# Shaping an antibody Fv against signal peptidase I

A glutamate on a helix marks this site on signal peptidase I from Geoalkalibter subterraneus. In the starting antibody Fv, loops from both VH and VL converge on it, offering a salt bridge, hydrogen bonds and nonpolar packing. All structures and binding outcomes here come from computation, and none has been measured.

Target: MPYTLFVIDKKDTSVALGDFVAFYADERTRPWFEPGTLMIKEVRATAGDRIRIEKGQMFINDAEVDYGRIDPEVVSKIEEKKKVTPSFDREMVLEEMRFWVMGNQPRTFDSRYWGPISSEQIVGQAYPLF

Starting Fv: VH: DVQLQESGPSLVKPSQTLSLTCSVTGDSITRNAWSWIRKFPGNRLEYMGYVTYRGRTRYNPSLKSRISITRDTSKNQYYLDLNSVTTEDTATYYCANFGLQYWGQGTLVTVSA VL: DIVLTQSPATLSVTPGNSVSLSCRASQSVDGPRHWYQQKSHESPRLLIKYVAVRESGIPSRFRGRGRGTRFRLSINSVETEDFGMYFCQQSDDHLKTFGGGTKLEIK

Co-folded model of the target and the binder:
Amino acid sequence: MPYTLFVIDKKDTSVALGDFVAFYADERTRPWFEPGTLMIKEVRATAGDRIRIEKGQMFINDAEVDYGRIDPEVVSKIEEKKKVTPSFDREMVLEEMRFWVMGNQPRTFDSRYWGPISSEQIVGQAYPLF
Amino acid sequence: DVQLQESGPSLVKPSQTLSLTCSVTGDSITRNAWSWIRKFPGNRLEYMGYVTYRGRTRYNPSLKSRISITRDTSKNQYYLDLNSVTTEDTATYYCANFGLQYWGQGTLVTVSA
Amino acid sequence: DIVLTQSPATLSVTPGNSVSLSCRASQSVDGPRHWYQQKSHESPRLLIKYVAVRESGIPSRFRGRGRGTRFRLSINSVETEDFGMYFCQQSDDHLKTFGGGTKLEIK
């Protein structure tokens, strides 16, 4: 995630494709982030969208995604801490109340590694300051 | 701010359907998902299920085909129907948002002959 | 199904003393985990969200921590308004579950 300042609108918890959302991390980000850590990511998929990760490349509705590769250095760090070789290959259709969130850099720690967030984790829409 | 208020009968006979209404003010029910929870005598809480902003539902498996959660977006209300009740369904019933941050006041429903 | 087991069931304490409430999950929980307070004739009130984040307006004497299958709620220097029921809750798969509760009462 680039280091951009954001304003969070806590009164606007609506979520649309392409929005930046602020949300609380849950247990899936341990040990790198504690549950309750505030994160901001872009919504790249919503309910009904099909997520497929195949041979380390992510597709949303059969289209390749920018920064959609599983990053080898992130995988290496997960292997080190969890003592297993993870697999991120998957195919799923997002259910309601689930959102696929991503950063805009190859090594962003996002839904590629820990899956979708729940709508209950959302604090509000985030707006970049430029 | 969001407020929730339960309404419905306080006494229901066994084998009948328990029907409750949750009235929501301060936000549109189409912008969130909404829950029903109940508290039994003895202070046990049970999450019953939810309805999404698109009207889809998901229910606690222990309630299976007995439960129905519906909504009326024009009235900004959502509803609980629990069929074939027994005395074991006696509880205080709460409506709440999906994240369980905002709760109604609760309504005690007694199931008795 | 994830079962949350709270202990103790009842905790008797003199105001001013500190207490700790335990919640154990039957398996590791990946999703949100929270603590609720419920006083007589009131609705549940969210105290601690995401294991350790206090809800707005919650006094700093309430603290949460934990990971894996266990999480705890601590109350430092219990005040008379703190007496009531305490429930842990988890949301691993959107179908939420609650612990059986701990009653905090005056000794």
């Amino acid at each position: 995630m680039p280091y951009t300042l954001f304003v969070i609108d806590k009164k606007d918890t609506s979520v649309a494709l392409g929005d930046f959302v602020a949300f609380y991390a849950d247990e899936r980000t341990r040990p790198w982030f504690e549950p309750g850590t505030l994160m901001i990511k872009e919504v790249r998929a919503t309910a009904g969208d099909r997520i497929r990760i195949e041979k380390g490349q992510m597709f949303i509705n059969d289209a390749e995604v920018d920064y959609g590769r599983i990053d080898p250095e992130v995988v290496s760090k997960i292997e080190e801490k969890k003592k297993v070789t993870p697999s991120f290959d998957r195919e799923m259709v997002l259910e309601e109340m689930r959102f696929w969130v991503m950063g805009n850099q190859p090594r962003t720690f996002d839904s590629r590694y820990w899956g979708p967030i729940s709508s209950e984790q959302i604090v509000g829409q985030a707006y970049p300051l430029f | 701010d969001v407020q929730l208020q339960e309404s419905g009968p306080s006494l229901v006979k066994p084998s009948q359907t328990l029907s409750l209404t949750c009235s929501v003010t301060g936000d549109s029910i189409t912008r969130n998902a909404w829950s029903w929870i109940r508290k039994f005598p003895g202070n046990r809480l049970e999450y019953m299920g939810y309805v999404t902003y698109r009207g889809r539902t998901r229910y606690n498996p222990s309630l299976k085909s007995r439960i129905s959660i519906t909504r009326d977006t024009s009235k900004n209300q959502y509803y609980l129907d629990l069929n074939s009740v027994t005395t074991e369904d006696t509880a205080t019933y709460y409506c709440a948002n999906f994240g369980l941050q905002y709760w109604g006041q609760g309504t005690l429903v007694t199931v008795s002959a | 199904d994830i079962v949350l087991t709270q202990s103790p069931a009842t905790l008797s304490v003199t105001p001013g003393n500190s207490v700790s409430l335990s919640c154990r999950a039957s398996q590791s929980v990946d999703g949100p985990r929270h603590w609720y307070q419920q006083k007589s004739h009131e609705s549940p009130r969210l105290l601690i969200k995401y294991v350790a984040v206090r809800e707005s307006g919650i006094p700093s004497r309430f603290r949460g921590r934990g990971r894996g299958t266990r999480f705890r709620l601590s109350i430092n220097s219990v005040e008379t308004e703190d007496f009531g029921m305490y429930f842990c809750q988890q949301s691993d798969d959107h179908l939420k579950t609650f612990g059986g509760g701990t009653k905090l009462e005056i000794k």

Numbering runs sequentially along each chain, without an antibody scheme, and that glutamate is target E120. Binder residues carry the label VH or VL, and all others belong to the target. Each candidate is built on the running best and compared with it.

## 1. VH I29V/T52S

With VH I29V/T52S, predicted binding is stronger, and both substitutions carry forward. In CDR-H2, VH S52 drops a methyl group but keeps its hydrogen bond to target E96 and its packing against E96 and M97. VH 29 has no lasting target contact in either form. Elsewhere, VL H34 gains a hydrogen bond to E120, so a small repositioning may contribute.

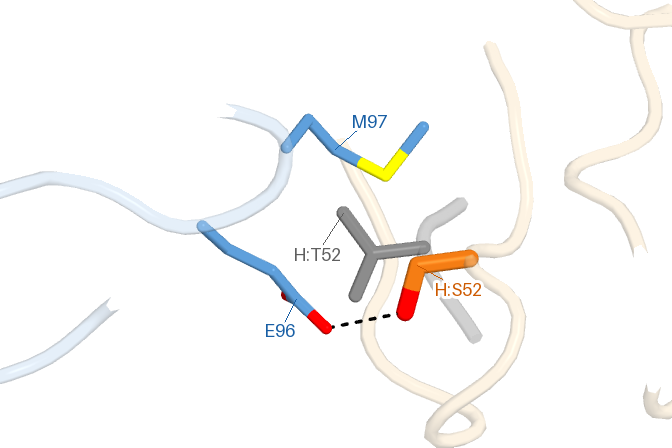
VH T52S beside target E96 and M97, with the old side chain gray, the new one orange and target residues blue. In every panel, a dashed line is a polar contact in that particular model; the discussion ignores those that don't recur across predictions.

## 2. VH A33G and VL D30E

VH A33G with VL D30E raises computed binding and becomes the running best. In CDR-H1, glycine gives up most of alanine's contact with target M97. In CDR-L1, glutamate preserves the main-chain hydrogen bond to E27 and the packing against R28. Neither explains the gain directly, although VH R54 now hydrogen-bonds to the backbone of A47.

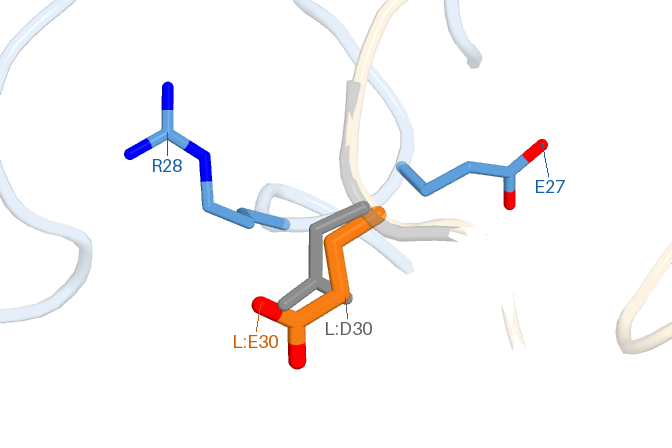
VL D30E with target E27 and R28.

## 3. VL V29T/P32R/K49Y

Predicted binding is far weaker for VL V29T/P32R/K49Y, which is set aside. VL P32 rests against target E120 and Q121. Arginine there forms salt bridges with D26 and E120 but also approaches R28 and R98, whose positive charges may offset the benefit. Framework VL Y49 adds a hydrogen bond to Y24, while VL 29 still only grazes E27.

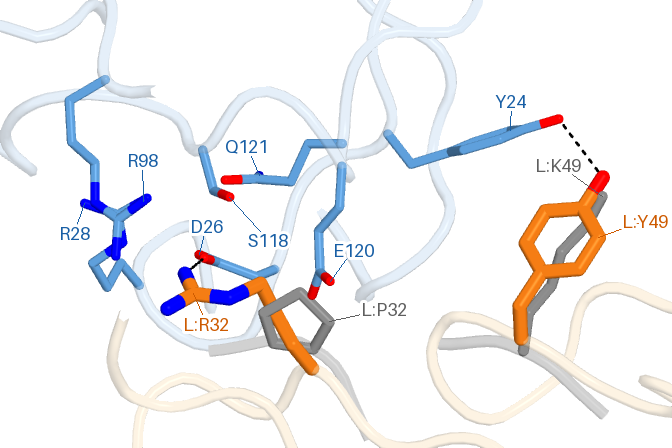
VL P32R/K49Y among target Y24, D26, R28, R98 and E120.

## 4. VL P32Y/Y50V/S91D

VL P32Y/Y50V/S91D sends computed binding sharply down, so the running best stands. VL S91 hydrogen-bonds to target E120, and aspartate instead sets a negative charge beside that carboxylate, a plausible penalty. VL Y32 gains hydrogen bonds to Q121 and the S118 backbone, while VL V50 trades the tyrosine's broad contacts for D26. The individual effects cannot be separated.

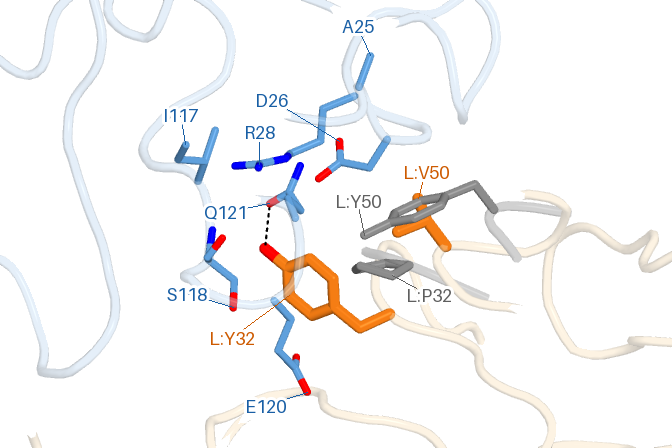
VL P32Y/Y50V near target D26, S118, E120 and Q121.

## 5. VH R31F/Y50R

For VH R31F/Y50R, predicted binding is much weaker, and neither substitution is kept. Phenylalanine at VH 31 exchanges a salt bridge with target D12 for a hydrogen bond from its backbone to T13. VH R50 still lies against M97, but a charged group may suit that nonpolar neighbor less than a ring does. VL H94 also loses its packing against E95, E96 and R98.

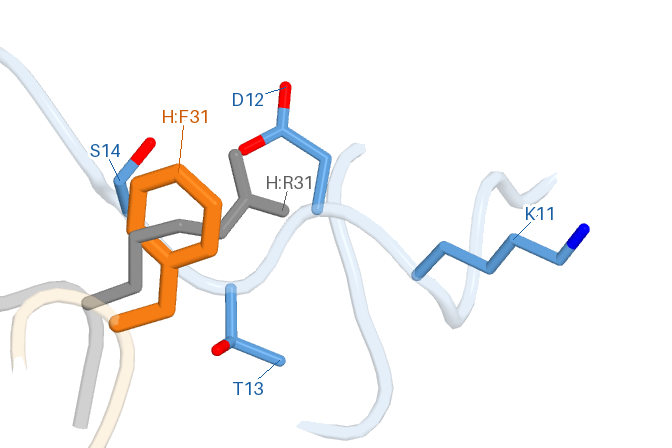
VH R31F alongside target K11, D12, T13 and S14.

## 6. VH R54W and VL K49L

Computed binding falls steeply with VH R54W and VL K49L, and the pair is dropped. VH R54, in CDR-H2, forms a salt bridge with target E96 and a hydrogen bond to the A47 backbone. Tryptophan lies against A47, E96 and F99 but makes neither polar interaction, suggesting that bulk replaces charge poorly here. VL L49 retains the contact with Y24.

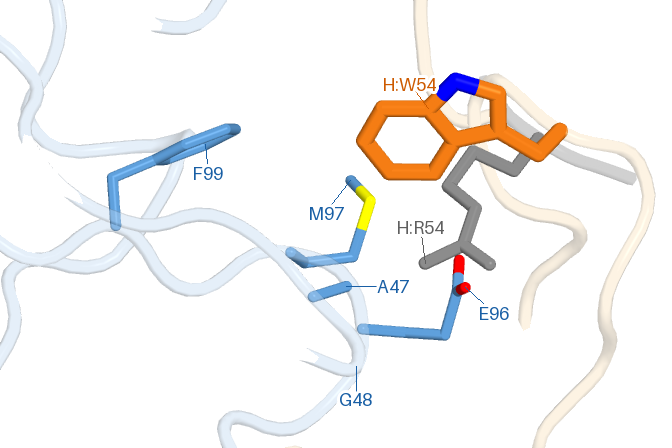
VH R54W with target A47, E96 and F99.

## 7. VH R54Y and VL Y50L

VH R54Y with VL Y50L gives far weaker predicted binding, leaving the running best unchanged. VH Y54 hydrogen-bonds to the backbone of target V15 and leaves E96, which also loses its hydrogen bond from VH S52. In CDR-L2, VL L50 keeps Y24 and Q121 but loses P35, G36 and the bond to the E120 backbone. The looser hold on E96 is a likely cost.

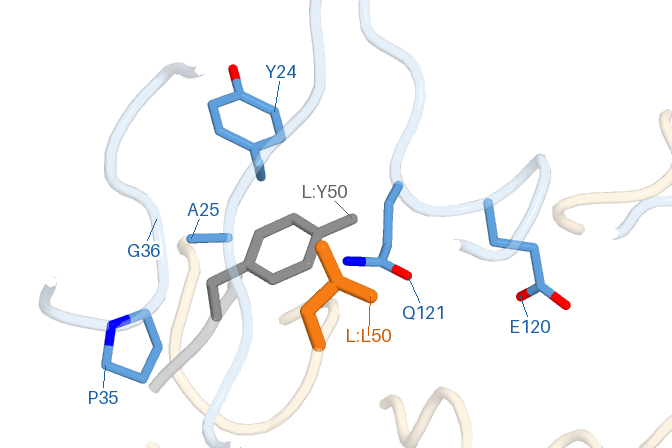
VL Y50L among target Y24, P35, G36, E120 and Q121.

## 8. VH Y53N and VL D92E/H94N

Computed binding goes up with VH Y53N and VL D92E/H94N, and all three enter the running best. In CDR-L3, VL N94 keeps histidine's hydrogen bond to target E95 and adds bonds to R98 and the E96 backbone. An amide both donates and accepts, which suits this polar loop. VL E92 newly engages R98 through its own backbone. These gains may outweigh the packing against M97 and F99 that VH N53 largely surrenders.

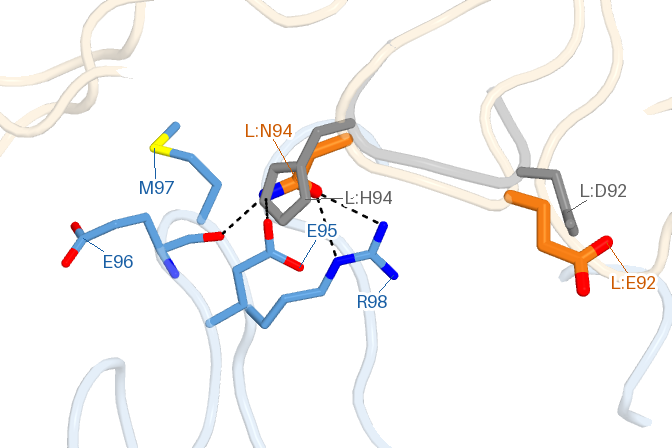
VL D92E/H94N beside target E95, E96, M97 and R98.

## 9. VH R54I and VL V53P

VH R54I and VL V53P make predicted binding much weaker and are not retained. Isoleucine touches target E96 but cannot pair with its charge, and the salt bridge between VH R58 and E95 also disappears. VL P53 keeps G36 and adds Y24. Again, extra packing seems a poor exchange for charge pairing along this acidic loop.

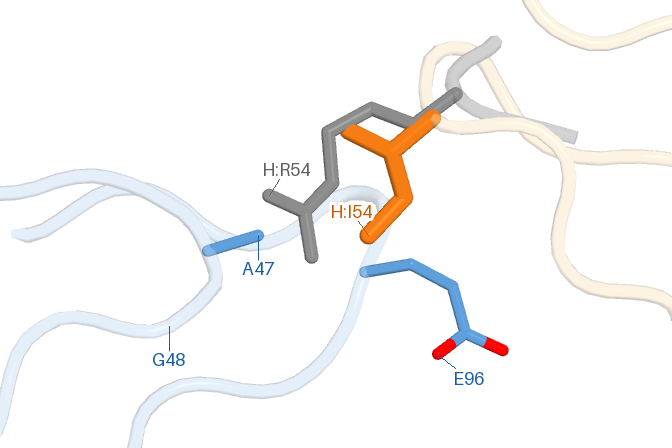
VH R54I near target A47, G48 and E96.

## 10. VH G33I and VL Y50H/V51Y

With VH G33I and VL Y50H/V51Y, computed binding goes far down, and the candidate is discarded. No reliable bound arrangement emerges, so its contacts are unknown. In the running best, VH G33 skims target M97, VL V51 meets P35, and VL Y50 spans Y24 to Q121. Crowding by the larger residues at VH 33 or VL 51 is one possibility.

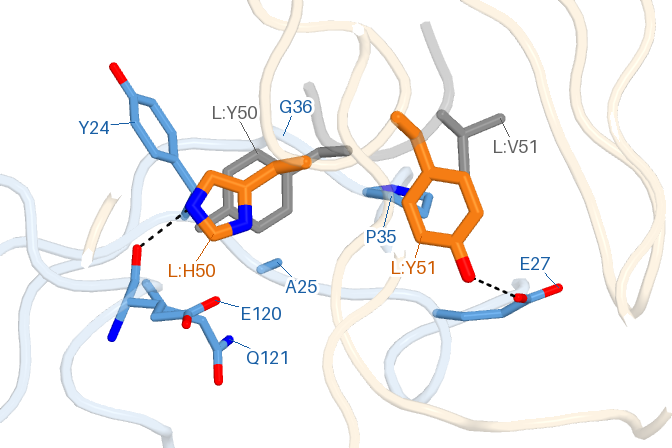
VL Y50H/V51Y with target Y24, P35, G36 and Q121.

## 11. VH R56H and VL H34T/Y50V

Predicted binding is about the same with VH R56H and VL H34T/Y50V, so the running best stays. VL T34 loses histidine's hydrogen bond to target E120. VL V50 loses the bond to that residue's backbone but sits against Y24, D26 and Q121. A new hydrogen bond from VH H56 to E96 and a salt bridge from VH R31 to D12 may compensate. VL Y50V is thus tolerable in this setting and need not explain candidate 4.

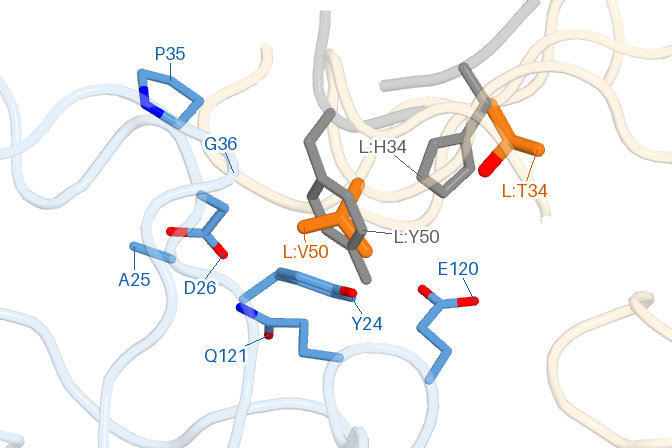
VL H34T/Y50V near target Y24, D26, E120 and Q121.

## 12. VH R31P and VL R33L

VH R31P with VL R33L lowers computed binding greatly and is left behind. VL L33 loses arginine's salt bridge to target E27, although VL R67 takes up that partner. VH R31 only brushes K11, D12 and S14, and proline makes no persistent contact. VL P32 also comes away from E120 and Q121, so altered loop shape or docking may matter more than the lost bridge.

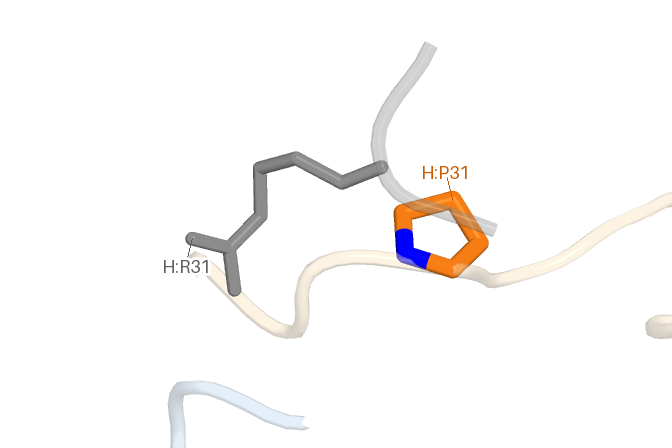
VH R31P, with the old binder overlaid on the new pose and no target residue near enough to draw.

## 13. VL G31R/R33Y/Y50H

VL G31R/R33Y/Y50H leaves predicted binding essentially level and is not adopted. VL Y33 gives up target E27, and VL R67 again supplies a salt bridge. Where glycine had little contact, VL R31 lies against R28, near the like charges of R28 and R98. VL H50 retains Y24 and Q121. Neither VL R33 nor VL Y50 therefore appears indispensable.

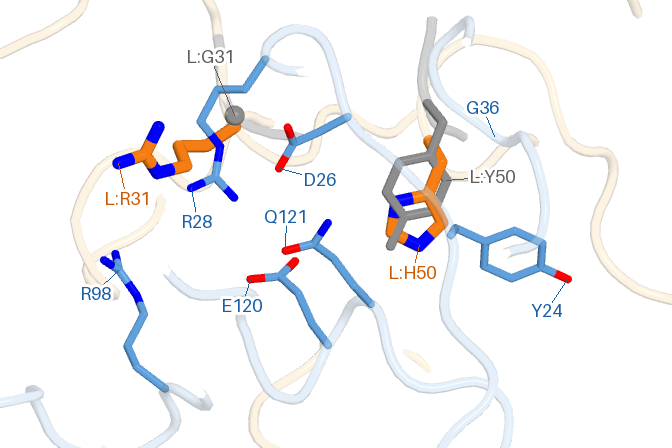
VL G31R/Y50H among target Y24, R28, R98 and Q121.

## 14. VH R54Y/F98L

Computed binding drops heavily for VH R54Y/F98L, and the running best holds. The complex is too uncertain for new contacts to be read. The substitutions remove the charge that pairs with target E96 and the CDR-H3 ring that rests on M97. Either could matter, though the first fits the earlier replacements of VH R54.

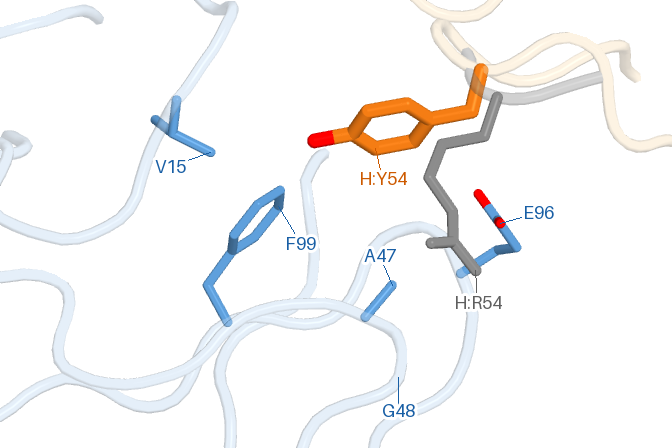
VH R54Y with target V15, A47 and E96.

## 15. VH R31D/S52Y

VH R31D/S52Y has far weaker predicted binding and is rejected. With no dependable pose, explanations remain tentative. The small VH S52 fits against target E96 and M97 and hydrogen-bonds to E96, so tyrosine may be too large. Aspartate at VH 31 could also bring a negative charge near D12.

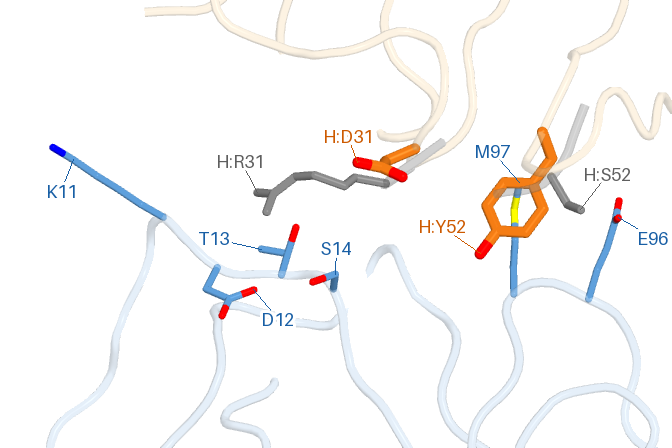
VH R31D/S52Y beside target K11, D12, E96 and M97.

## 16. VH G33M and VL P32R

With VH G33M and VL P32R, predicted binding is much weaker, and neither carries forward. The Fv cannot be placed with confidence. Methionine may crowd target M97, which glycine only skims, while arginine replaces a compact proline seated against D26, E120 and Q121. This echoes candidates 3 and 10, although neither position is ever changed alone.

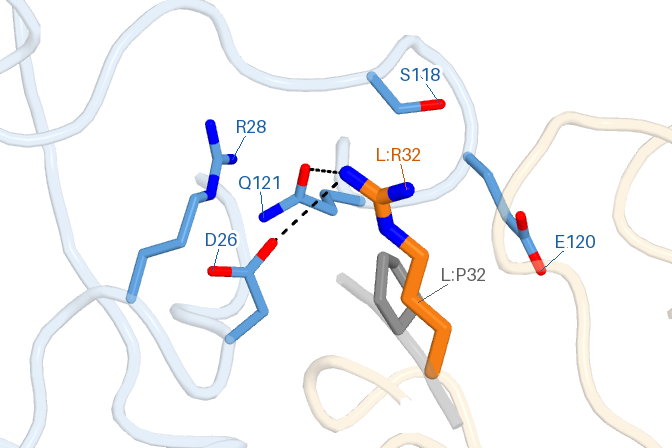
VL P32R near target D26, R28, E120 and Q121.

## What the predictions favor

The overall best is candidate 8, whose predicted binding is far stronger than that of the starting Fv and whose interface is modelled with confidence. It carries VH I29V/A33G/T52S/Y53N and VL D30E/D92E/H94N.

Final Fv: VH: DVQLQESGPSLVKPSQTLSLTCSVTGDSVTRNGWSWIRKFPGNRLEYMGYVSNRGRTRYNPSLKSRISITRDTSKNQYYLDLNSVTTEDTATYYCANFGLQYWGQGTLVTVSA VL: DIVLTQSPATLSVTPGNSVSLSCRASQSVEGPRHWYQQKSHESPRLLIKYVAVRESGIPSRFRGRGRGTRFRLSINSVETEDFGMYFCQQSEDNLKTFGGGTKLEIK

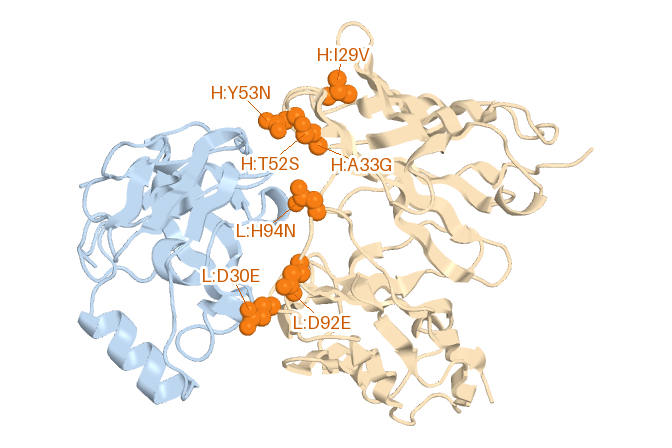
The whole final complex, with the target pale blue, the binder pale orange and side chains that differ from the start as orange spheres.

Along the target loop from E95 to R98, the predictions favor positive charge and compact polar groups. VH R54 and VH R58 pair with the glutamates, VH S52 and VL N94 supply hydrogen bonds, and VH F98 gives M97 a nonpolar partner. Around target E120, they favor the charge of VL K96, the neutral hydroxyl of VL S91 and the compact ring of VL P32.

There is more freedom at VL 50, where tyrosine, valine or histidine can cover Y24 and Q121 in suitable combinations. The same is true, more narrowly, at VL 33 and VL 34.

Because the substitutions come in groups, position-specific warnings are inferences. The predictions argue against removing the charge at VH 54, placing large side chains at VH 33, VH 52 or VL 32, and setting an acid beside target E120.